User: The target is an invasion-associated protein from the Terrabacteria group.

Target sequence: MGINLGGPAASAPSAATTGASRIPRANARQAVEYVIRRAGSQMGVPYSWGGGSLQGPSKGVDSGANTVGFDCSGLVRYAFAGVGVLIPRFSGDQYNAGRHVPPAEAKRGDLIFYGPGGGQHVTLYLGNGQMLEASGSAGKVTVSPVRKAGMTPFVTRIIEY

Starting binder sequence: QLSEKYFKEFFKKYPELGNSQDYKIMSYLRKRLIKKAKKLSEKEQELAYKAFIKMWEEGVDPSEILKFIESL

The two are predicted to dock like this:
């Protein structure tokens, strides 16, 4: 057991995922399902631009300053924190913080990204063509059919199972 | 000027994304920081820009970064 297992949070750029390698393989599917349940527990929570913390919905900035909720990347970061996995705060960094997998091989718990470099939007894949997202257009955390337009060439797998 | 010194690399990272959420949040916070920092000495401005960049790189929540900015 190493000391300081999550130590880089204060010293490293936020572009790297930590904690995923600490999940025993026997538990990895259960961890992914818990991530999905944690994100799903936030269904209906308002979208808040710049909102979301590791502990739950929070006030955002600018248009979100008076709204306790999540933006897209804040929601998925909150969800992964529930299993001790820390992903970067912003979607473009999240895109590069795990293994790139072809969309045809996507499975539950993979992150789906939109826009160049993944910087526009991120969602959590639920399987069967459905995704969970904090949607600016819907104004809330919701489940949506996977949109193909603008999708990055890969999805990102944070937890291997 | 001084803001350009500290933000050049961040704008290189995001200029091709246009309307990305990452860019929009950074741009909003940067504009607020520059406006508040103009009232500070040059040394205090440098410290504020360094603190902002560090908080952003560490993934500090945007609302906490904004609280820092508003306290200047």
């Amino acid at each position: 057991m190493g000391i300081n297992l999550g130590g880089p949070a204060a010293s490293a750029p936020s572009a790297a995922t930590t904690g995923a390698s600490r999940i025993p393989r026997a538990n990895a599917r259960q961890a992914v399902e818990y991530v999905i349940r944690r994100a799903g527990s936030q269904m209906g929570v308002p979208y808040s631009w710049g909102g979301g913390s590791l502990q739950g919905p929070s006030k955002g900035v600018d248009s979100g300053a008076n709204t306790v909720g999540f933006d897209c990347s804040g929601l998925v970061r909150y969800a992964f924190a529930g299993v001790g996995v820390l992903i970067p705060r912003f979607s473009g960094d999240q895109y590069n913080a795990g293994r790139h997998v072809p969309p045809a091989e996507a499975k539950r718990g993979d992150l789906i990204f939109y826009g160049p470099g993944g910087g526009q939007h991120v969602t959590l894949y639920l399987g069967n063509g459905q995704m969970l997202e904090a949607s600016g257009s819907a104004g809330k955390v919701t489940v949506s059919p996977v949109r193909k337009a603008g999708m990055t060439p890969f999805v990102t797998r944070i937890i291997e199972y | 000027q001084l803001s350009e010194k500290y933000f050049k690399e961040f704008f290189k990272k995001y200029p091709e994304l246009g309307n990305s959420q990452d860019y929009k949040i950074m741009s909003y916070l940067r504009k607020r920081l520059i406006k508040k920092a103009k009232k500070l000495s040059e040394k205090e401005q440098e410290l504020a820009y360094k603190a902002f960049i560090k908080m952003w790189e560490e993934g500090v929540d945007p609302s906490e970064i904004l609280k820092f900015i508003e306290s200047l």

All structures and binding effects here are computed estimates, with no experimental test behind them. What happens with K13->N/S20->D in the binder?

Reply: This variant ranks lower than the starting design, which stays in place. Binder K13 has no lasting contact with the target, while S20, in a loop, rests against target G119. With both mutated, the model cannot place the binder reliably, so there are no new contacts to explain the drop or assign it to either mutation.

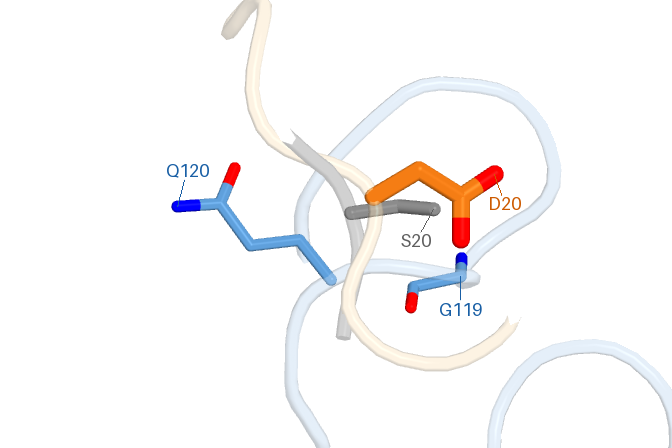
S20->D near target G119 and Q120, with the old side chain in gray, the new one in orange and target residues in blue. In every panel, a dashed line is a polar contact in that particular model; the text follows the consensus of the predictions, so the two can differ.

User: What about Q21->H, in the binder's second helix?

Reply: The calculation strongly favors it, and it becomes the best design so far. Q21 hydrogen-bonds to target Y47 and makes a backbone hydrogen bond with G119. Histidine keeps both, adds contact with target W49, D71 and Q120, and bonds to Q120 through its backbone. Its flat ring probably fills this partly aromatic, partly polar site better than a flexible glutamine while still offering hydrogen bonds.

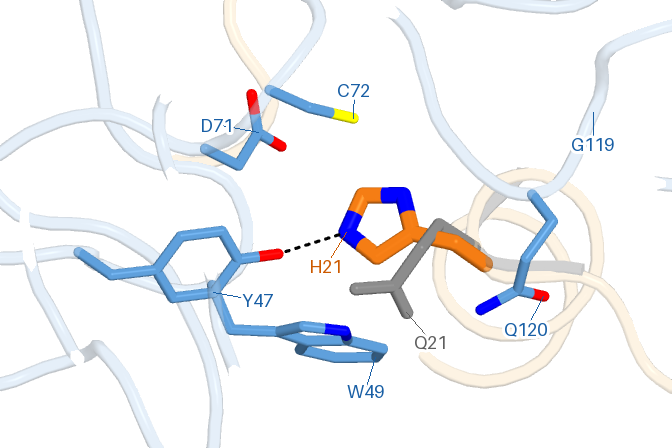
Q21->H among target Y47, W49, D71, G119 and Q120.

User: With H21 in place, how does L17->V/D22->V do?

Reply: It ranks far lower and is dropped. In the binder's loop, V17 sits against target P116, which leucine only grazes. In the second helix, D22 hydrogen-bonds to target S91 and the backbone of S91, G92 and G119, whereas V22 retains only contact with F90. Binder H21 also loses its bonds to Y47 and Q120, and S20 leaves G119. Valine's side chain cannot hydrogen-bond, making position 22 the likelier cause, though it is not changed alone.

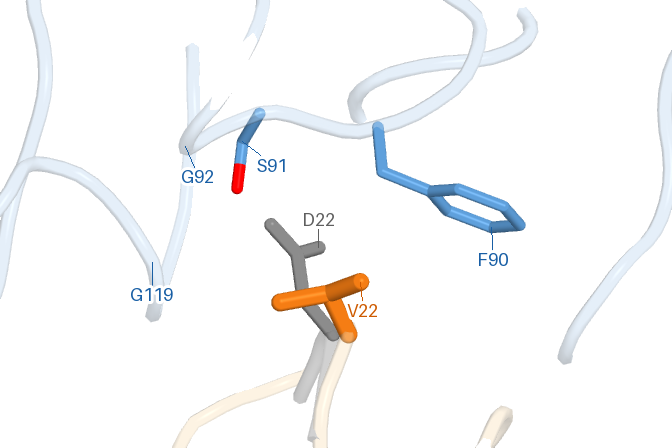
D22->V beside target F90, S91, G92 and G119.

User: And P62->Q, in the binder's fourth helix?

Reply: That variant is disfavored, so proline stays. P62 nestles among target G50, V61, R89 and F90. Glutamine holds on to G50 and F90 only, and neighboring binder D61 loses its salt bridges to target R77 and R89. The compact, rigid proline ring may both fill this spot and position the aspartate.

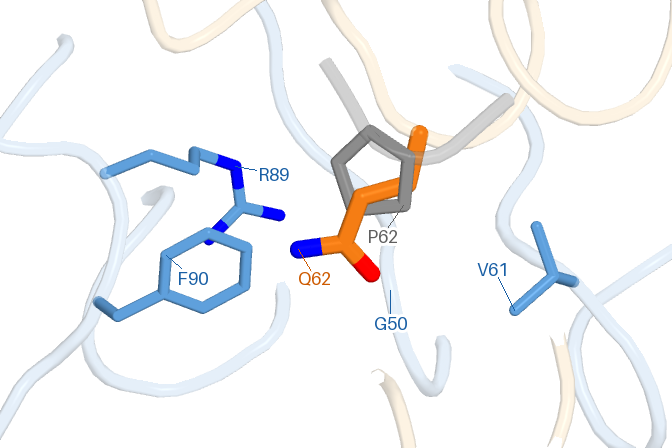
P62->Q with target G50, V61, R89 and F90.

User: What comes of S20->Q/D61->G?

Reply: The pair ranks lower and is not kept. Binder Q20 keeps serine's contact with target G119 and reaches P116, hydrogen-bonding to its backbone. But binder D61, in the loop before the fourth helix, gives up its contact with target S53 and its salt bridges to R77 and R89, and glycine merely brushes R89. Losing that charge pairing plausibly outweighs any gain at position 20.

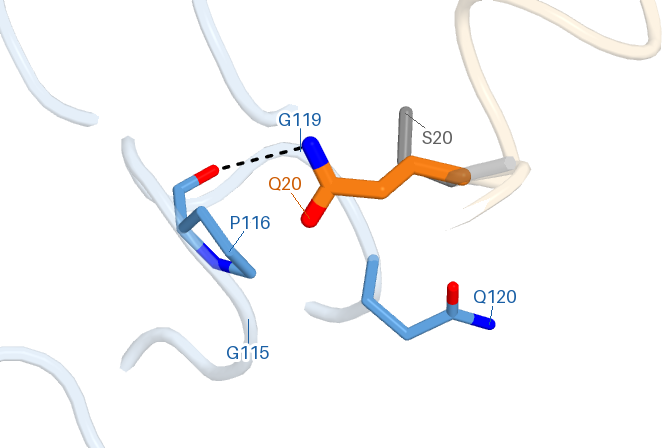
S20->Q near target P116, G119 and Q120.

User: How about S20->T by itself?

Reply: Threonine is favored, giving a new best design so far. Where binder S20 meets only target G119, T20 also lies against P116 and Q120. The added methyl group seems to improve the fit to this target loop while the side chain stays small and polar.

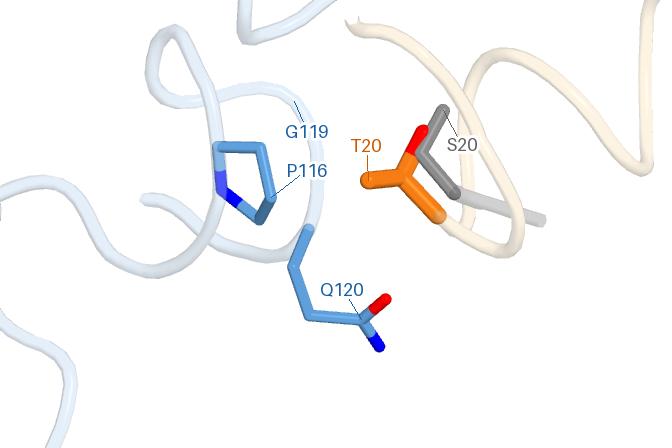
S20->T against target P116, G119 and Q120.

User: Building on H21 and T20, what does I25->S do?

Reply: It ranks much lower, and isoleucine remains. From the binder's second helix, I25 contacts the rings of target W49 and F90. The serine variant yields no dependable bound arrangement, so its contacts are unknown. A reasonable inference is that a small polar side chain cannot replace isoleucine's hydrophobic bulk against these rings.

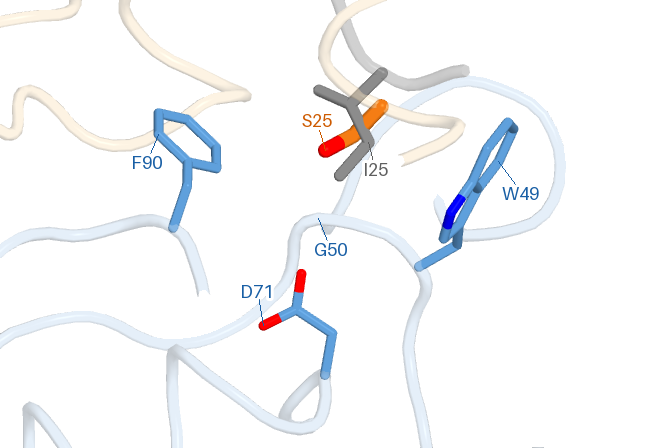
I25->S near target W49 and F90.

User: What is the result for P62->S?

Reply: The calculation strongly disfavors it, so it is set aside. Binder S62 touches only target V61, giving up proline's contacts with G50, R89 and F90. Glutamine, which keeps G50 and F90, costs less, suggesting that reaching those residues matters.

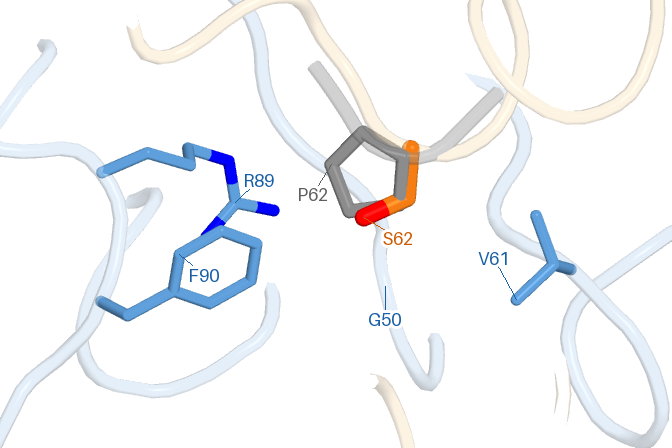
P62->S with target G50, V61, R89 and F90.

User: And H21->Q/S63->K?

Reply: This variant ranks far below the best design so far and is discarded. Binder Q21 still bonds to target Y47 and Q120 and touches W49, but lacks histidine's close fit against D71 and Q120. In the fourth helix, S63 skims target K59, G60 and V61, while K63 lies against K59, bringing like charges together. That may hurt, but the large effect of Q21->H alone suggests that reversing it explains much of the fall.

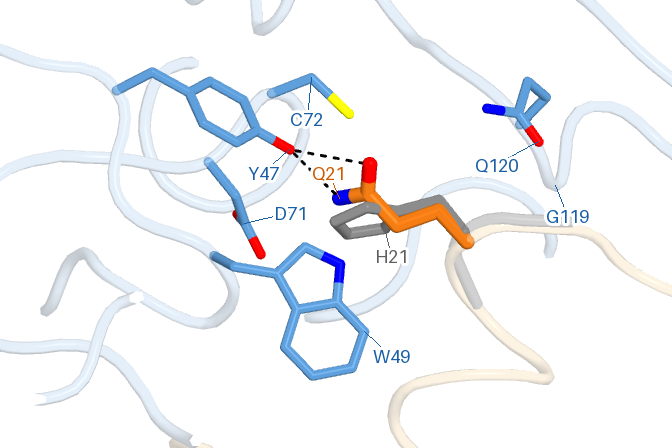
H21->Q among target Y47, W49, D71, G119 and Q120.

User: What if both of these binder aspartates change, in D22->S/D61->N?

Reply: The variant is heavily disfavored, and both aspartates stay. Binder S22 keeps contact with target F90 but loses the hydrogen bonds to S91, G92 and G119. N61 trades the S53 contact and R89 salt bridge for hydrogen bonds to R89 and the G52 backbone. The binder also shifts: T20 leaves target P116 and Q120, and H21 bonds to W49 instead of Y47. Neutral polar groups appear to be poor substitutes, though each mutation's share is unclear.

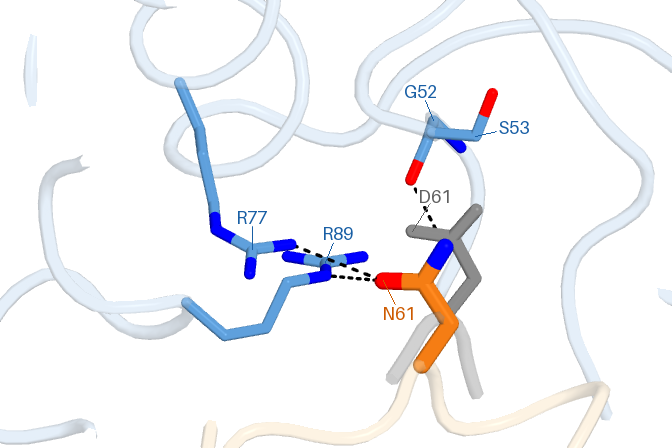
D61->N near target G52, S53, R77 and R89.

User: How does Y28->I fare?

Reply: It ranks much lower, so tyrosine is retained. Y28, in the binder's second helix, spans target W49, V61 and D62. Isoleucine keeps W49 and D62 but loses V61, and a new contact between binder E16 and target G117 does not compensate. This patch seems to need the reach of a broad ring as well as hydrophobicity.

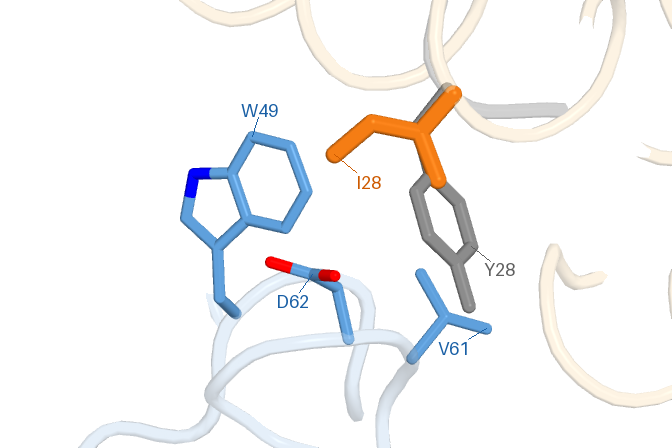
Y28->I beside target W49, V61 and D62.

User: And K24->N, on the same helix?

Reply: The ranking is essentially unchanged, and the design keeps K24. Both lysine and asparagine rest against target W49, so neither lysine's length nor its positive charge looks essential here.

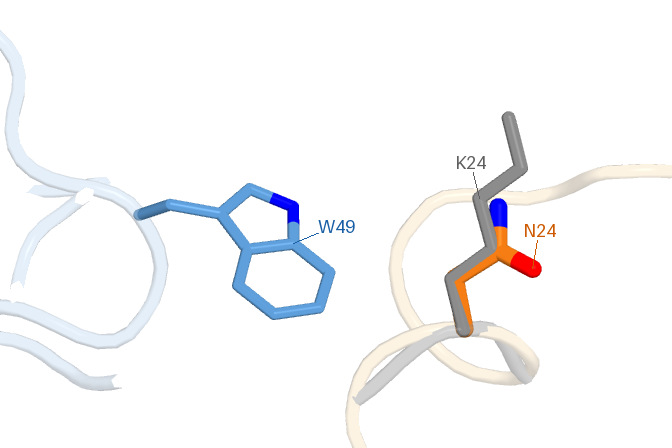
K24->N next to target W49.

User: What about P62->A?

Reply: Alanine is strongly disfavored and is not adopted. Like serine, it leaves binder position 62 touching only target V61, without G50, R89 or F90. Since alanine is nonpolar, the shared problem is probably too little side chain, perhaps along with the loss of proline's rigidity.

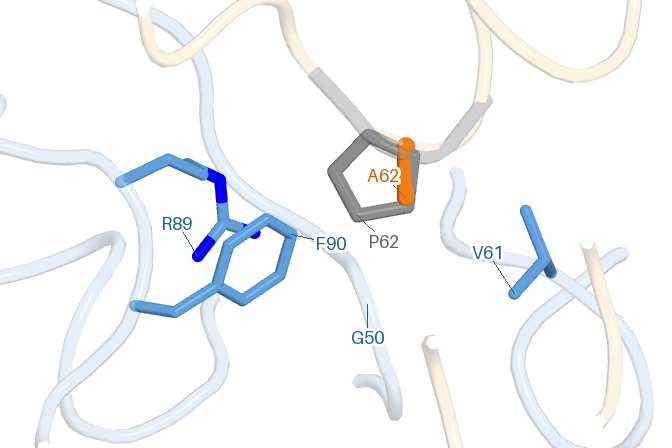
P62->A with target G50, V61, R89 and F90.

User: And P62->N?

Reply: It ranks lower, though by less than alanine or serine, and P62 stays. Asparagine hydrogen-bonds to the backbone of target G50 and touches F90, but loses V61 and R89, and binder D61 loses its salt bridge to R89. As with glutamine, keeping G50 and F90 seems to soften the penalty.

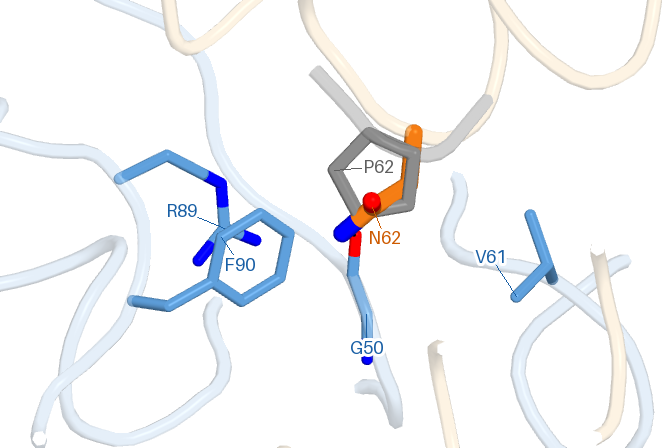
P62->N with target G50, V61, R89 and F90.

User: What does Y14->V/L66->F do?

Reply: It ranks about level with the best design so far and is not carried forward. In the binder's loop, Y14 hydrogen-bonds to target D93, whereas valine finds no stable partner. In the fourth helix, F66 contacts target V61 just as leucine does. Both positions appear tolerant, unless a loss at one masks a gain at the other.

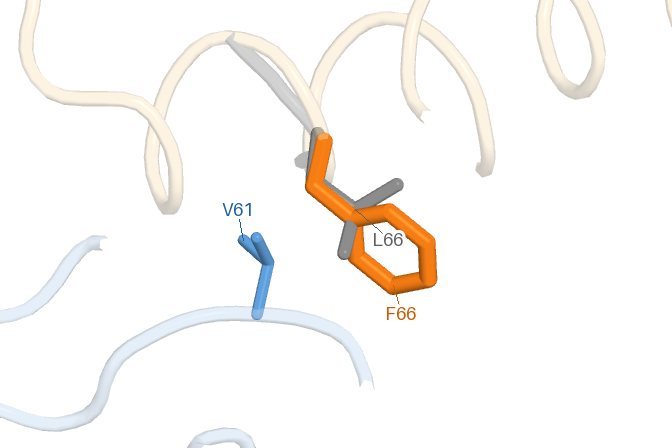
L66->F beside target V61.

User: How about L17->Y/G59->S?

Reply: The calculation favors this pair, which joins H21 and T20 in the best design so far. Binder L17 has no persistent contact by this stage, while tyrosine lies against target P116, a common pairing of aromatic and proline rings. In another binder loop, G59 makes a backbone hydrogen bond to target R77. Serine instead contacts P88 and R89 and bonds to the R89 backbone. Either mutation, or both, could supply the gain.

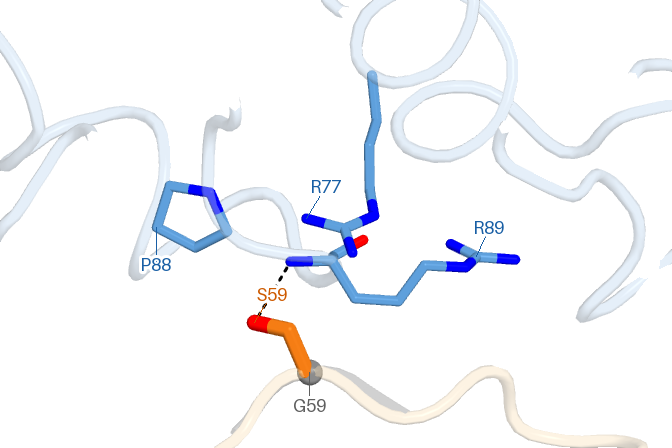
G59->S near target R77, P88 and R89.

User: From there, what happens with S59->G/D61->S?

Reply: The variant ranks far lower and is left behind. Binder G59 regains the bond to target R77 but gives up P88 and R89. S61 only grazes target G52 and R89, without aspartate's salt bridge or S53 contact. Binder H21 gains a hydrogen bond to target D71, and I25 gains contact with F90, but these apparently cannot offset the weaker hold on R89 from both mutated positions.

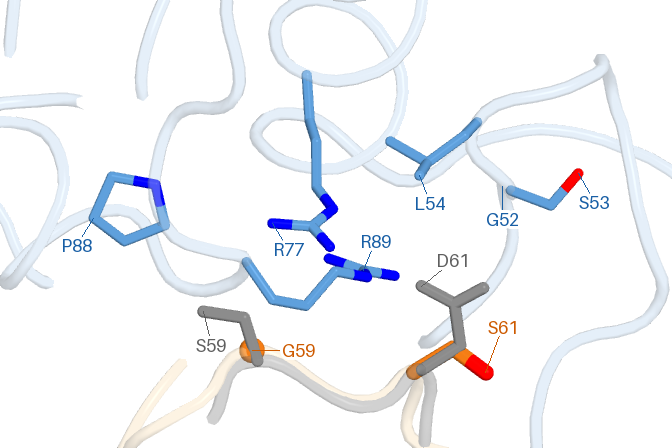
S59->G/D61->S near target G52, S53, R77, P88 and R89.

User: And Y17->E/D61->F?

Reply: It is disfavored, so Y17 and D61 remain. Binder E17 loses tyrosine's contact with target P116. F61 still touches target S53 but cannot form a salt bridge with R89. Binder H21 again gains a bond to D71 and I25 a contact with F90, while D22 loses a hydrogen bond to target S91. Any of these losses could contribute to the drop.

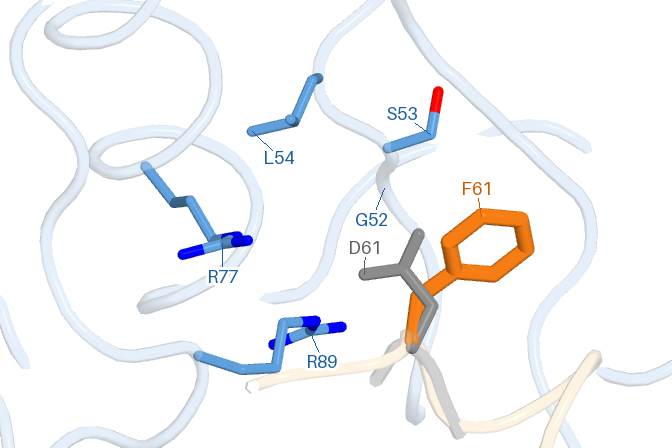
D61->F near target G52, S53, R77 and R89.

User: Which design comes out best overall?

Reply: The one carrying L17->Y/S20->T/Q21->H/G59->S. It ranks far above the start, and its interface is predicted with confidence.

Final binder sequence: QLSEKYFKEFFKKYPEYGNTHDYKIMSYLRKRLIKKAKKLSEKEQELAYKAFIKMWEESVDPSEILKFIESL

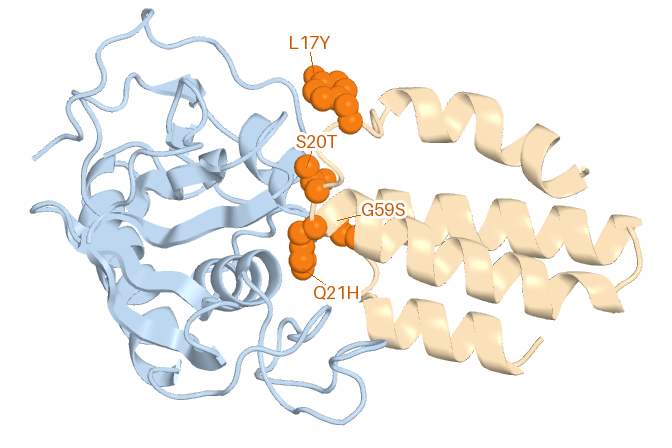
The whole final complex, with the target in pale blue, the binder in pale orange and side chains that differ from the start as orange spheres.

User: What does this target want from a binder?

Reply: The predictions favor a second helix that combines hydrogen bonding with hydrophobic cover. Binder H21 brings the clearest gain, fitting a polar ring among target Y47, W49, D71 and Q120. D22 bonds to the target around S91 and G92, while hydrophobic I25 and aromatic Y28 cover W49, with Y28 extending to V61. Just before the helix, small, branched T20 suits the target loop from P116 to Q120.

Around target R89 and F90, the calculation prefers proline at binder position 62 over every replacement tried, with a negative charge at 61. Aromatic Y17 and small, polar S59 are favored as a pair. Binder positions 14, 24 and 66 look more forgiving.

The predictions argue against serine at 25, isoleucine at 28 and especially small residues at 62. Every variant that removes D22 or D61 also ranks lower, so both are worth keeping, although neither is ever mutated alone.